Antibody Fv substitutions against a survivin-like protein from Heteroscleromorpha

Target sequence: MANTYESCDRVKEKGALYLVEDRAQTFVGSNWPFESGPCTPLKMAEAGFYYCGSAQTPDWVRCAVCHQDMEGWEESDNPRDEHKRCQPGCDYLKLKDPYTITVGDILDLEKAAYEHYIRQEGDKLSADLDEMVGDMREQLVNAEKTRTS

Starting Fv, with each chain numbered sequentially: VH: DVQLQESGPSLVKPSQTLSLTCSVTGDSIELLSWSWIRKFPGNRLEYMGYVSYEGKIYYNPSLKSRISITRDTSKNQYYLDLNSVTTEDTATYYCANERLSYWGQGTLVTVSA VL: DIVLTQSPATLSVTPGNSVSLSCRASQSVNDRLHWYQQKSHESPRLLIKYAKESMSGIPSRFRGRGRGTRFRLSINSVETEDFGMYFCQQGQGDLRTFGGGTKLEIK

Folding the sequences together gives this model.
């Protein structure tokens, strides 16, 4: 059984997700909970998101360009507004019309996607290292206290 | 287990300096970073700043002109000074570790004439 | 500054029922969102770190979820010892901020 963190990466590997239709297709047959209102699969795809969820996390999505994960959606949410609030620097949001992108646009989005990935992985690694250093310092304090008492 | 206890005056007059001490029980205070947090009436929490194990300081920008956080590693103590207080500085003051996973018991400081 | 908005401000519940507390960030904090409980006359207690990781000794009825800007703390089958204040806190960067809190009280 594939675990849930791998399902999103497998959807990405099926092909380019820079077209609205391809992102919308990732919601077909999914656990996405909203079929009407402003928070529909098509509106999610128009906002740059593809489906990453499962039965356990039915509303998990990821932007194809900035890779921002989002969940906790409500039926009345506007996907583009929430995307801009969460990740205002996303290059996908700079597109004028996601339905009329050129080959040049696709190449620009691919470059942006890689740049976003690098920055996010760097930030995550830095934060993880800070936590590890903090854990080690607490362990050294506890070990020294035990030895001196 | 590291234990933290705040101490200082419970009443301070406006325009004076609020001075608090955080006493840490443990032999390795110089290896840890420590924070001050306050809780206002009405349950609003505000992070005030920290001092790192290297002595590096961070202050909340809203307090930067009035706050000083210092330490004395020989006494296992951390200090908070808040200058020019007003009644709006009335709060319960806590010291905590950098990761905010261990908190002191808190000390209520009232600022009134 | 990253503003954390908690809702509802007060949540009344009969023990045994389940509740969900909301925390919304004004911009992405990724998974750097932590949950605290504060009972009357006590200091804050860290329950959940990094959105989903329970601290040692925290009952399994407490569950955190969320990513980015939307986070929830669920308490399944609330017990009388669970009543009190709940705060979310974000640790993205040096300026940590807290939500306004949700008061969990008996109905």
């Amino acid at each position: 059984m594939a675990n849930t963190y791998e399902s999103c990466d497998r959807v990405k590997e099926k092909g380019a997700l820079y077209l609205v239709e391809d992102r919308a297709q990732t919601f077909v047959g999914s656990n996405w909970p909203f079929e009407s209102g402003p928070c529909t699969p098509l509106k999610m795809a128009e906002a740059g998101f593809y489906y990453c969820g499962s039965a356990q996390t039915p509303d998990w999505v990821r932007c194809a360009v900035c890779h921002q994960d989002m969940e906790g959606w409500e039926e009345s949410d506007n996907p583009r507004d929430e995307h801009k609030r969460c990740q205002p620097g996303c290059d996908y949001l700079k597109l004028k019309d996601p339905y009329t992108i050129t080959v040049g646009d696709i190449l620009d989005l691919e470059k942006a996607a890689y740049e976003h990935y690098i920055r996010q992985e760097g930030d995550k690694l830095s934060a993880d290292l800070d936590e590890m250093v903090g854990d080690m310092r607490e362990q050294l304090v506890n070990a020294e206290k035990t030895r001196t008492s | 287990d590291v234990q933290l206890q705040e101490s200082g005056p419970s009443l301070v007059k406006p325009s004076q300096t609020l001075s608090l001490t955080c006493s840490v029980t443990g032999d390795s205070i110089e290896l840890l970073s420590w924070s001050w947090i306050r809780k206002f009436p009405g349950n609003r929490l505000e992070y005030m700043g920290y001092v790192s194990y290297e002595g590096k300081i961070y202050y909340n920008p809203s307090l930067k002109s009035r706050i000083s956080i210092t330490r004395d590693t020989s006494k296992n103590q951390y200090y908070l000074d808040l200058n020019s207080v007003t009644t709006e500085d009335t709060a319960t003051y806590y010291c905590a570790n950098e990761r905010l996973s261990y908190w002191g018991q808190g000390t209520l400081v009232t600022v009134s004439a | 500054d990253i503003v954390l908005t908690q809702s509802p401000a007060t949540l009344s519940v009969t023990p045994g029922n389940s509740v969900s507390l909301s925390c919304r960030a004004s911009q992405s904090v990724n998974d750097r969102l932590h949950w605290y409980q504060q009972k009357s006359h006590e200091s804050p207690r860290l329950l959940i770190k990094y959105a989903k990781e329970s601290m040692s000794g925290i009952p399994s009825r407490f569950r955190g979820r969320g990513r980015g800007t939307r986070f929830r703390l669920s308490i399944n089958s609330v017990e009388t010892e669970d009543f009190g204040m709940y705060f979310c806190q974000q640790g993205q960067g040096d300026l940590r901020t807290f939500g306004g809190g949700t008061k969990l009280e008996i109905k």

All structures and binding effects here are computed predictions, with no experimental measurement behind them.

1. Heavy-chain Ser33→Asp, in CDR-H1, leaves predicted binding about the same. Neither the starting design nor this mutant settles into a reliable pose, so there are no contacts to interpret. The starting design remains the reference.

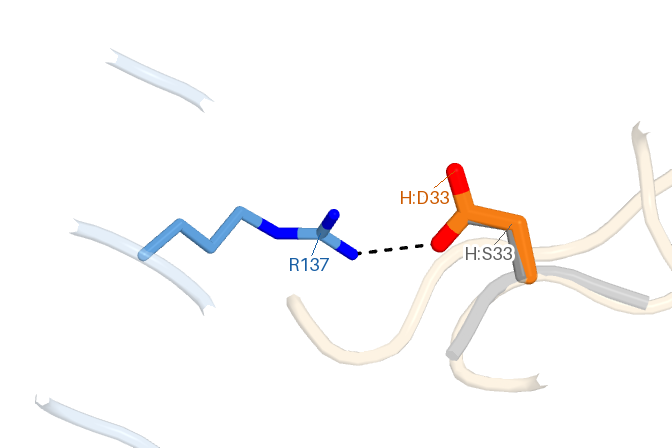
Heavy-chain Ser33→Asp and target Arg137, with the old binder laid onto the new pose, the old side chain gray, the new one orange and target residues blue. Here and below, any dashes link polar atoms that lie close in one sampled model; only those that persist from model to model count as bonds in the text.

2. With heavy-chain Arg99→Leu, in CDR-H3, the Fv is predicted to bind more weakly. The loop gives up a positive charge, but the placement is uncertain on both sides of the comparison, so no contact accounts for the loss.

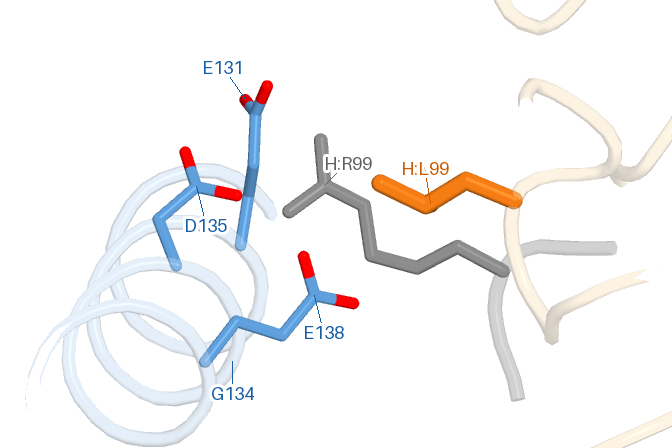
Heavy-chain Arg99→Leu with target Glu131, Gly134, Asp135 and Glu138.

3. The mutant combining heavy-chain Ser101→Tyr in CDR-H3 with light-chain Gly91→Arg in CDR-L3 is predicted to bind more tightly. A defined pose appears, in which Tyr101 hydrogen-bonds to Glu131 on a target helix and Arg91 forms a salt bridge with the same residue. Both longer side chains suit a carboxylate, although this comparison cannot divide the credit. The pair becomes the reference.

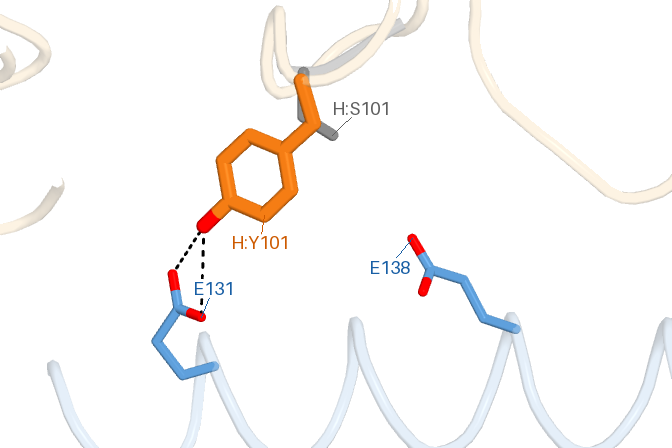
Heavy-chain Ser101→Tyr with target Glu131 and Glu138.

4. Heavy-chain Ser33→Asp, on this new background, makes little difference to predicted binding. Serine had no consistent partner, whereas aspartate forms a salt bridge with target Arg137, and light-chain Arg32 gains one with target Asp130. The cost of stripping water from these charges may cancel their attraction. Ser33 stays.

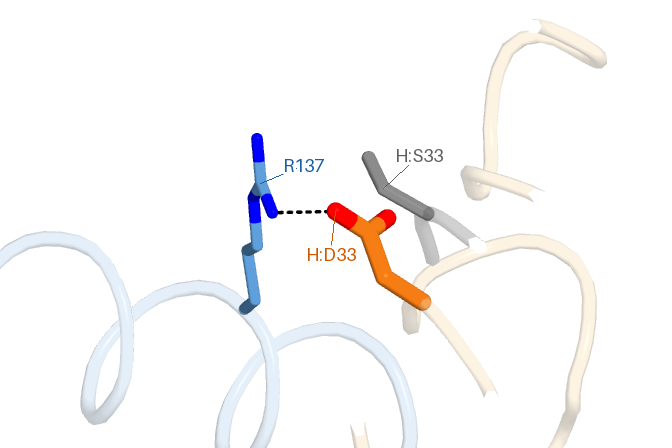
Heavy-chain Ser33→Asp with target Arg137.

5. Light-chain Lys49→Asn, in the framework just before CDR-L2, gives a mutant predicted to bind more weakly. Lysine formed a salt bridge with target Glu131, and with asparagine the pose becomes uncertain. A shorter, neutral amide probably cannot supply the reach and charge that this glutamate favors.

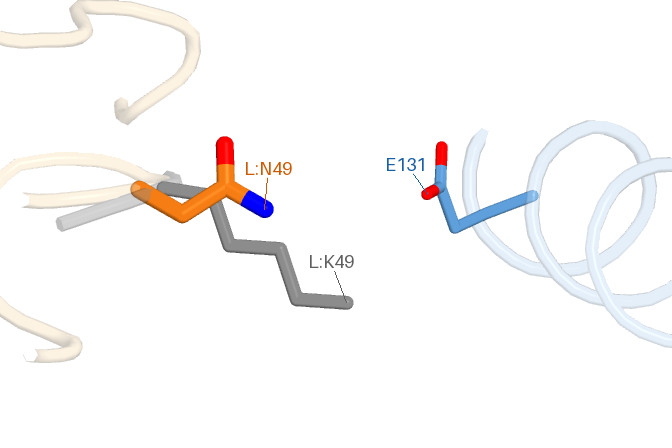
Light-chain Lys49→Asn with target Glu131.

6. Weaker binding is predicted for heavy-chain Leu31→Ser in CDR-H1 together with light-chain Ser28→Tyr in CDR-L1. In the reference, Leu31 rests against target Val141 and Ser28 against target Cys86, but the mutant has no dependable placement. Lost hydrophobic contact, crowding by the tyrosine ring, or both could be responsible.

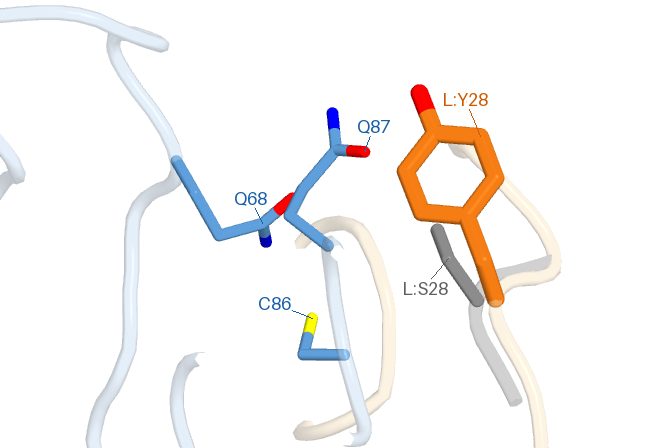
Light-chain Ser28→Tyr with target Gln68, Cys86 and Gln87.

7. Predicted binding hardly moves with light-chain Asn30→Gln, in CDR-L1. Asparagine made no lasting contact, and the longer amide only grazes target Asp123. Nearby, the backbone of light-chain Ala25 hydrogen-bonds to target Arg85. Light-chain Arg24 gains a salt bridge with target Glu82 but also approaches Arg85, a repulsion that may offset the gains. The reference is unchanged.

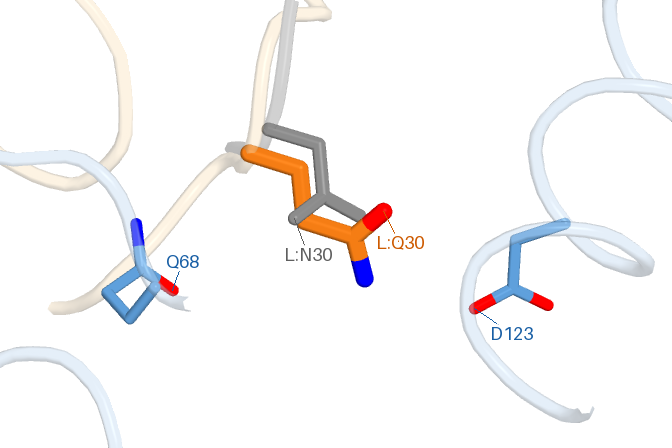
Light-chain Asn30→Gln with target Gln68 and Asp123.

8. The heavy-chain Arg99→Met mutant is predicted to bind far more weakly. In the reference, arginine lies over target Gly134 and forms salt bridges with Glu131, Asp135 and Glu138 along the same helix. Methionine is long and flexible too, yet the defined pose is lost, which points to the charged guanidinium group as the feature that matters.

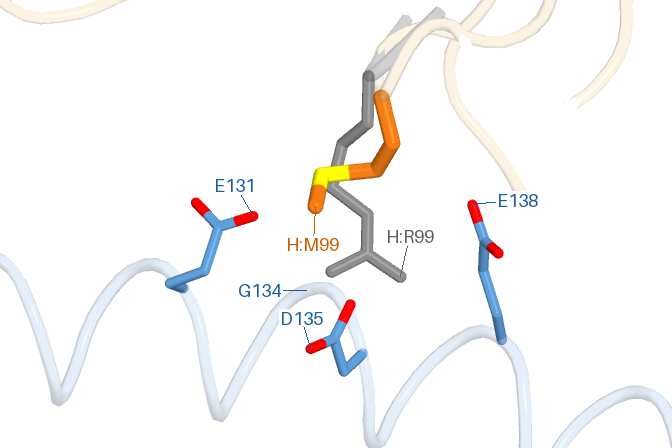
Heavy-chain Arg99→Met with target Glu131, Gly134, Asp135 and Glu138.

9. Pairing heavy-chain Leu32→Asp in CDR-H1 with light-chain Tyr50→His in CDR-L2 weakens predicted binding. Leu32 was nestled against target Arg137, Glu138 and Val141, while Tyr50 leaned on target Glu131 and hydrogen-bonded to it. The mutant cannot be placed reliably. Aspartate plausibly fits poorly beside a valine and a glutamate, but the histidine may also contribute.

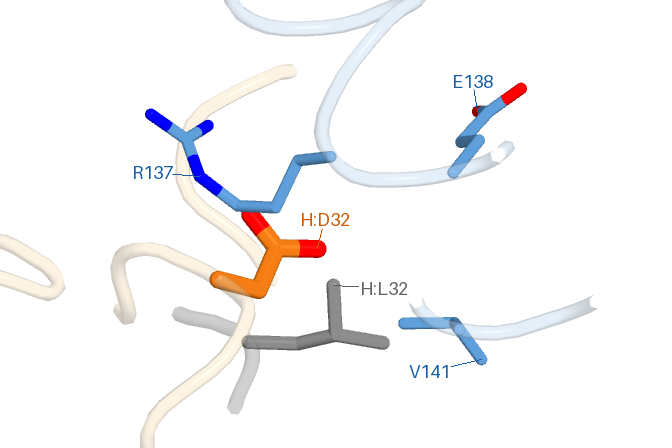
Heavy-chain Leu32→Asp with target Arg137, Glu138 and Val141.

10. Light-chain Ser28→Gly is predicted to make the Fv bind more tightly. Serine sat against target Cys86, whereas glycine only brushes Arg85 and Cys86. Elsewhere, light-chain framework Arg67 gains packing against target Trp60 and a salt bridge with target Glu71. A smaller, more flexible residue may let this side of the light chain seat better. Gly28 joins the reference.

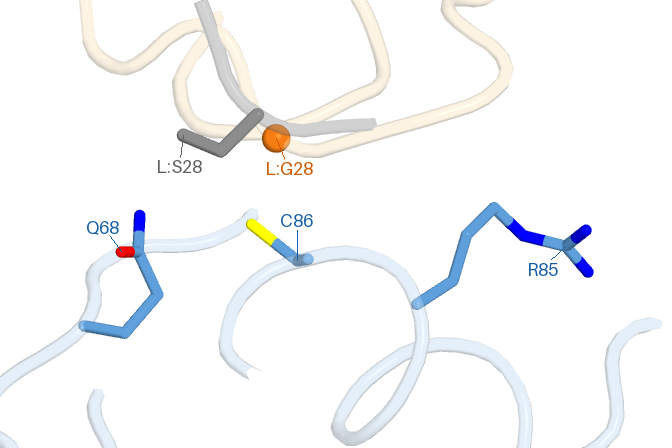
Light-chain Ser28→Gly with target Gln68, Arg85 and Cys86.

11. For heavy-chain Asp27→Leu, in CDR-H1, the prediction is weaker binding. Both side chains lie against target Val141, and the mutant even adds a salt bridge between light-chain Arg32 and target Asp128. These contacts do not explain the loss, and Asp27 is retained.

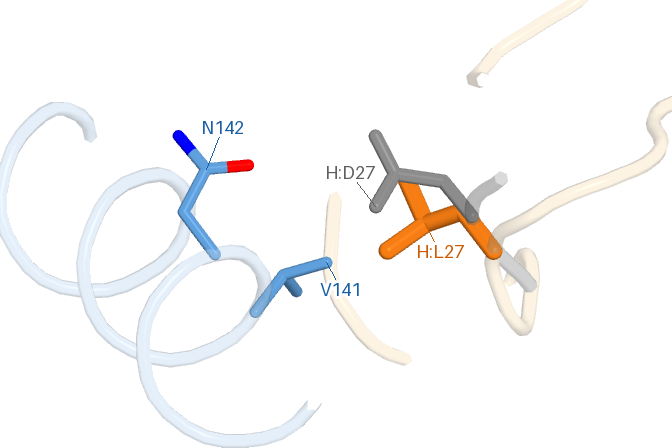
Heavy-chain Asp27→Leu with target Val141 and Asn142.

12. Heavy-chain Arg99→Gly is predicted to bind much more weakly than the reference. Here arginine hydrogen-bonds to the backbone of target Glu131, in addition to its salt bridges and its contact with Gly134. Glycine has no side chain to offer the acidic patch, and no clear pose survives.

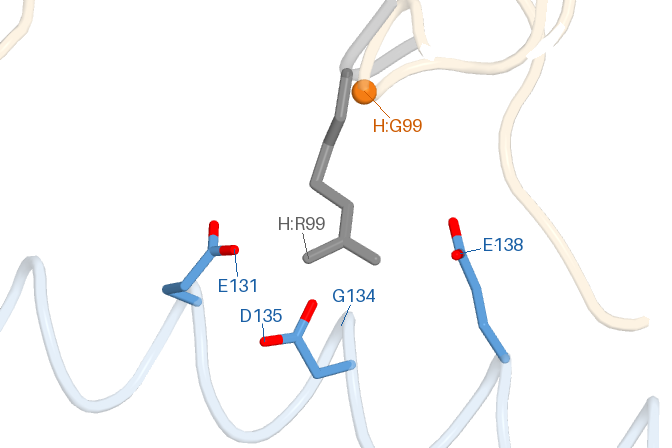
Heavy-chain Arg99→Gly with target Glu131, Gly134, Asp135 and Glu138.

13. A large drop in predicted binding also follows heavy-chain Arg99→Pro. The arginine's network with target Glu131, Asp135 and Glu138 is gone, and the pose is again unresolved. Proline may distort the loop, but since leucine, methionine and glycine also fare badly, the missing charged group is the simplest shared explanation.

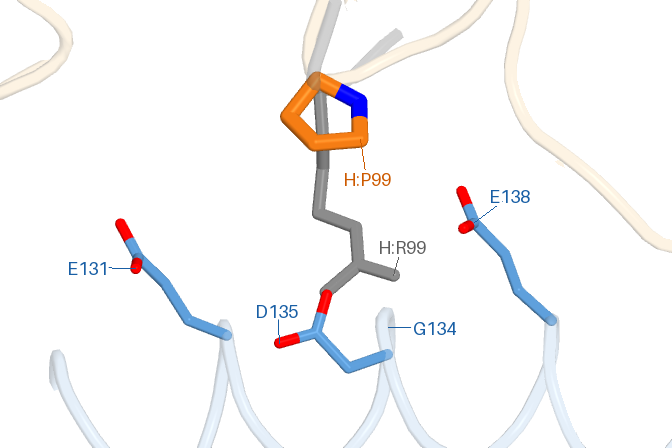
Heavy-chain Arg99→Pro with target Glu131, Gly134, Asp135 and Glu138.

14. Restoring two starting residues, with light-chain Gly28→Ser and Arg91→Gly, yields a mutant predicted to bind more weakly. Ser28 just skims target Cys86, and Gly91 cannot keep the salt bridge with target Glu131. Heavy-chain Leu32 loses its contact with target Arg137, while light-chain Arg70 gains one with target Glu71. Serine was already less favorable than glycine at position 28, so the loss cannot be pinned on position 91. Gly28 and Arg91 both stay.

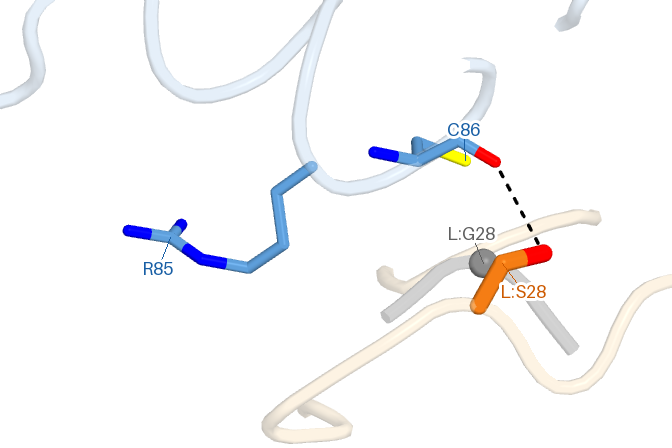
Light-chain Gly28→Ser with target Arg85 and Cys86.

15. With light-chain Lys52→Arg, in CDR-L2, the Fv is predicted to bind far more tightly. Neither side chain touches the target consistently. The new contacts lie elsewhere: heavy-chain Ser28 hydrogen-bonds to target Glu144, and light-chain Arg67 forms a backbone-to-backbone hydrogen bond with target Glu71. The effect may be an indirect adjustment of the pose, though the contacts do not show how it arises. This mutant becomes the reference.

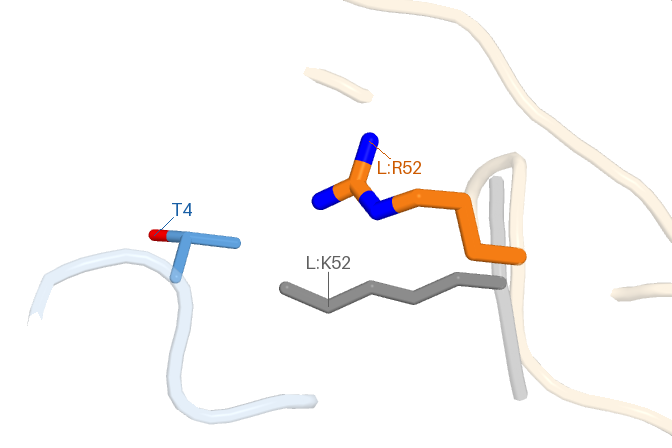
Light-chain Lys52→Arg with target Thr4.

16. Light-chain Tyr50→Asp leaves predicted binding essentially level. The tyrosine's hydrogen bond and packing with target Glu131 disappear, and aspartate finds no stable partner. Heavy-chain Tyr53 also loses its hydrogen bond to target Arg137. However, heavy-chain Arg99 and Tyr101 now press against Glu131, which may compensate. Tyr50 looks replaceable here, but it stays in the reference.

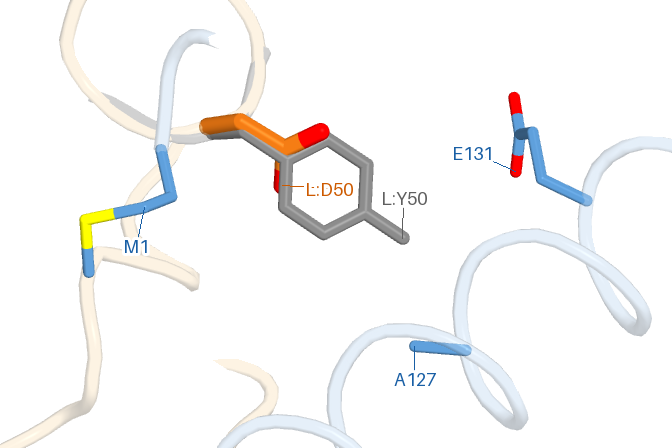
Light-chain Tyr50→Asp with target Met1, Ala127 and Glu131.

17. No appreciable change in binding is predicted for light-chain Glu53→Gln, in CDR-L2. Neither residue holds a contact with the target, which probably explains why removing the charge matters so little. The substitution is not kept.

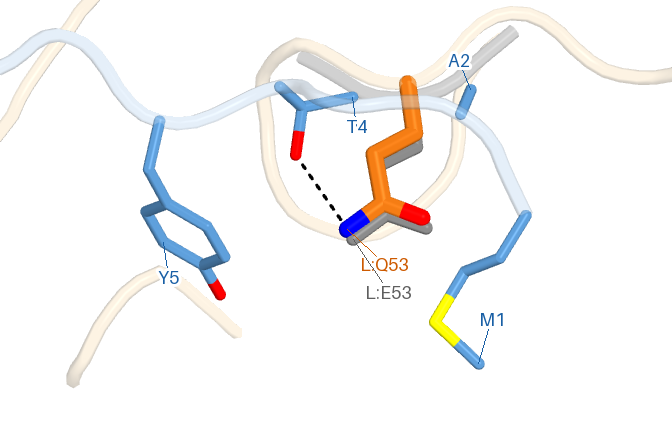
Light-chain Glu53→Gln with target Met1, Ala2, Thr4 and Tyr5.

The best design is mutant 15, which carries heavy-chain Ser101→Tyr and light-chain Ser28→Gly, Lys52→Arg and Gly91→Arg. It has a well-defined modelled interface and is predicted to bind far more tightly than the starting Fv.

Final sequences: VH: DVQLQESGPSLVKPSQTLSLTCSVTGDSIELLSWSWIRKFPGNRLEYMGYVSYEGKIYYNPSLKSRISITRDTSKNQYYLDLNSVTTEDTATYYCANERLYYWGQGTLVTVSA VL: DIVLTQSPATLSVTPGNSVSLSCRASQGVNDRLHWYQQKSHESPRLLIKYARESMSGIPSRFRGRGRGTRFRLSINSVETEDFGMYFCQQRQGDLRTFGGGTKLEIK

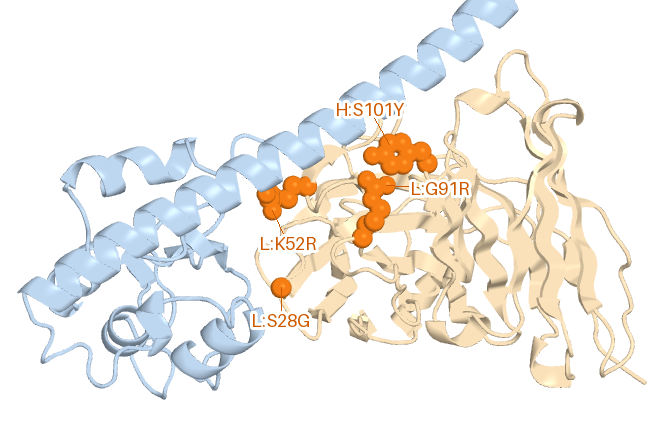
The final complex, with the target pale blue, the binder pale orange and the side chains that differ from the start shown as orange spheres.

Above all, the predictions favor positive charges and hydrogen-bond donors facing the target's acidic helical surface at Glu131, Asp135 and Glu138. Heavy-chain Arg99 spans that patch. Light-chain Lys49 and Tyr50 and heavy-chain Tyr101 converge on Glu131, while heavy-chain Asn97 and Tyr102 hydrogen-bond to Glu138. Farther along the helix, target Val141 is covered by the hydrophobic heavy-chain Leu31 and Leu32, although neither was changed alone. Heavy-chain Asp27, favored over leucine, hydrogen-bonds to target Thr148 in the final model.

On the light chain, the models prefer glycine at position 28, where the backbone hydrogen-bonds to that of target Cys86. Framework Arg67 and Arg70 extend the interface to target Glu71, Asp77 and Glu82, though neither was substituted. Arginine is favored at light-chain position 52 and retained at 91, even though neither has a steady target contact in the final model.

The predictions argue against uncharged replacements for heavy-chain Arg99 or light-chain Lys49 and, less firmly, against small polar residues at the heavy-chain leucines or bulk at light-chain position 28. An extra salt bridge, as with heavy-chain Asp33, is not by itself enough to tighten predicted binding.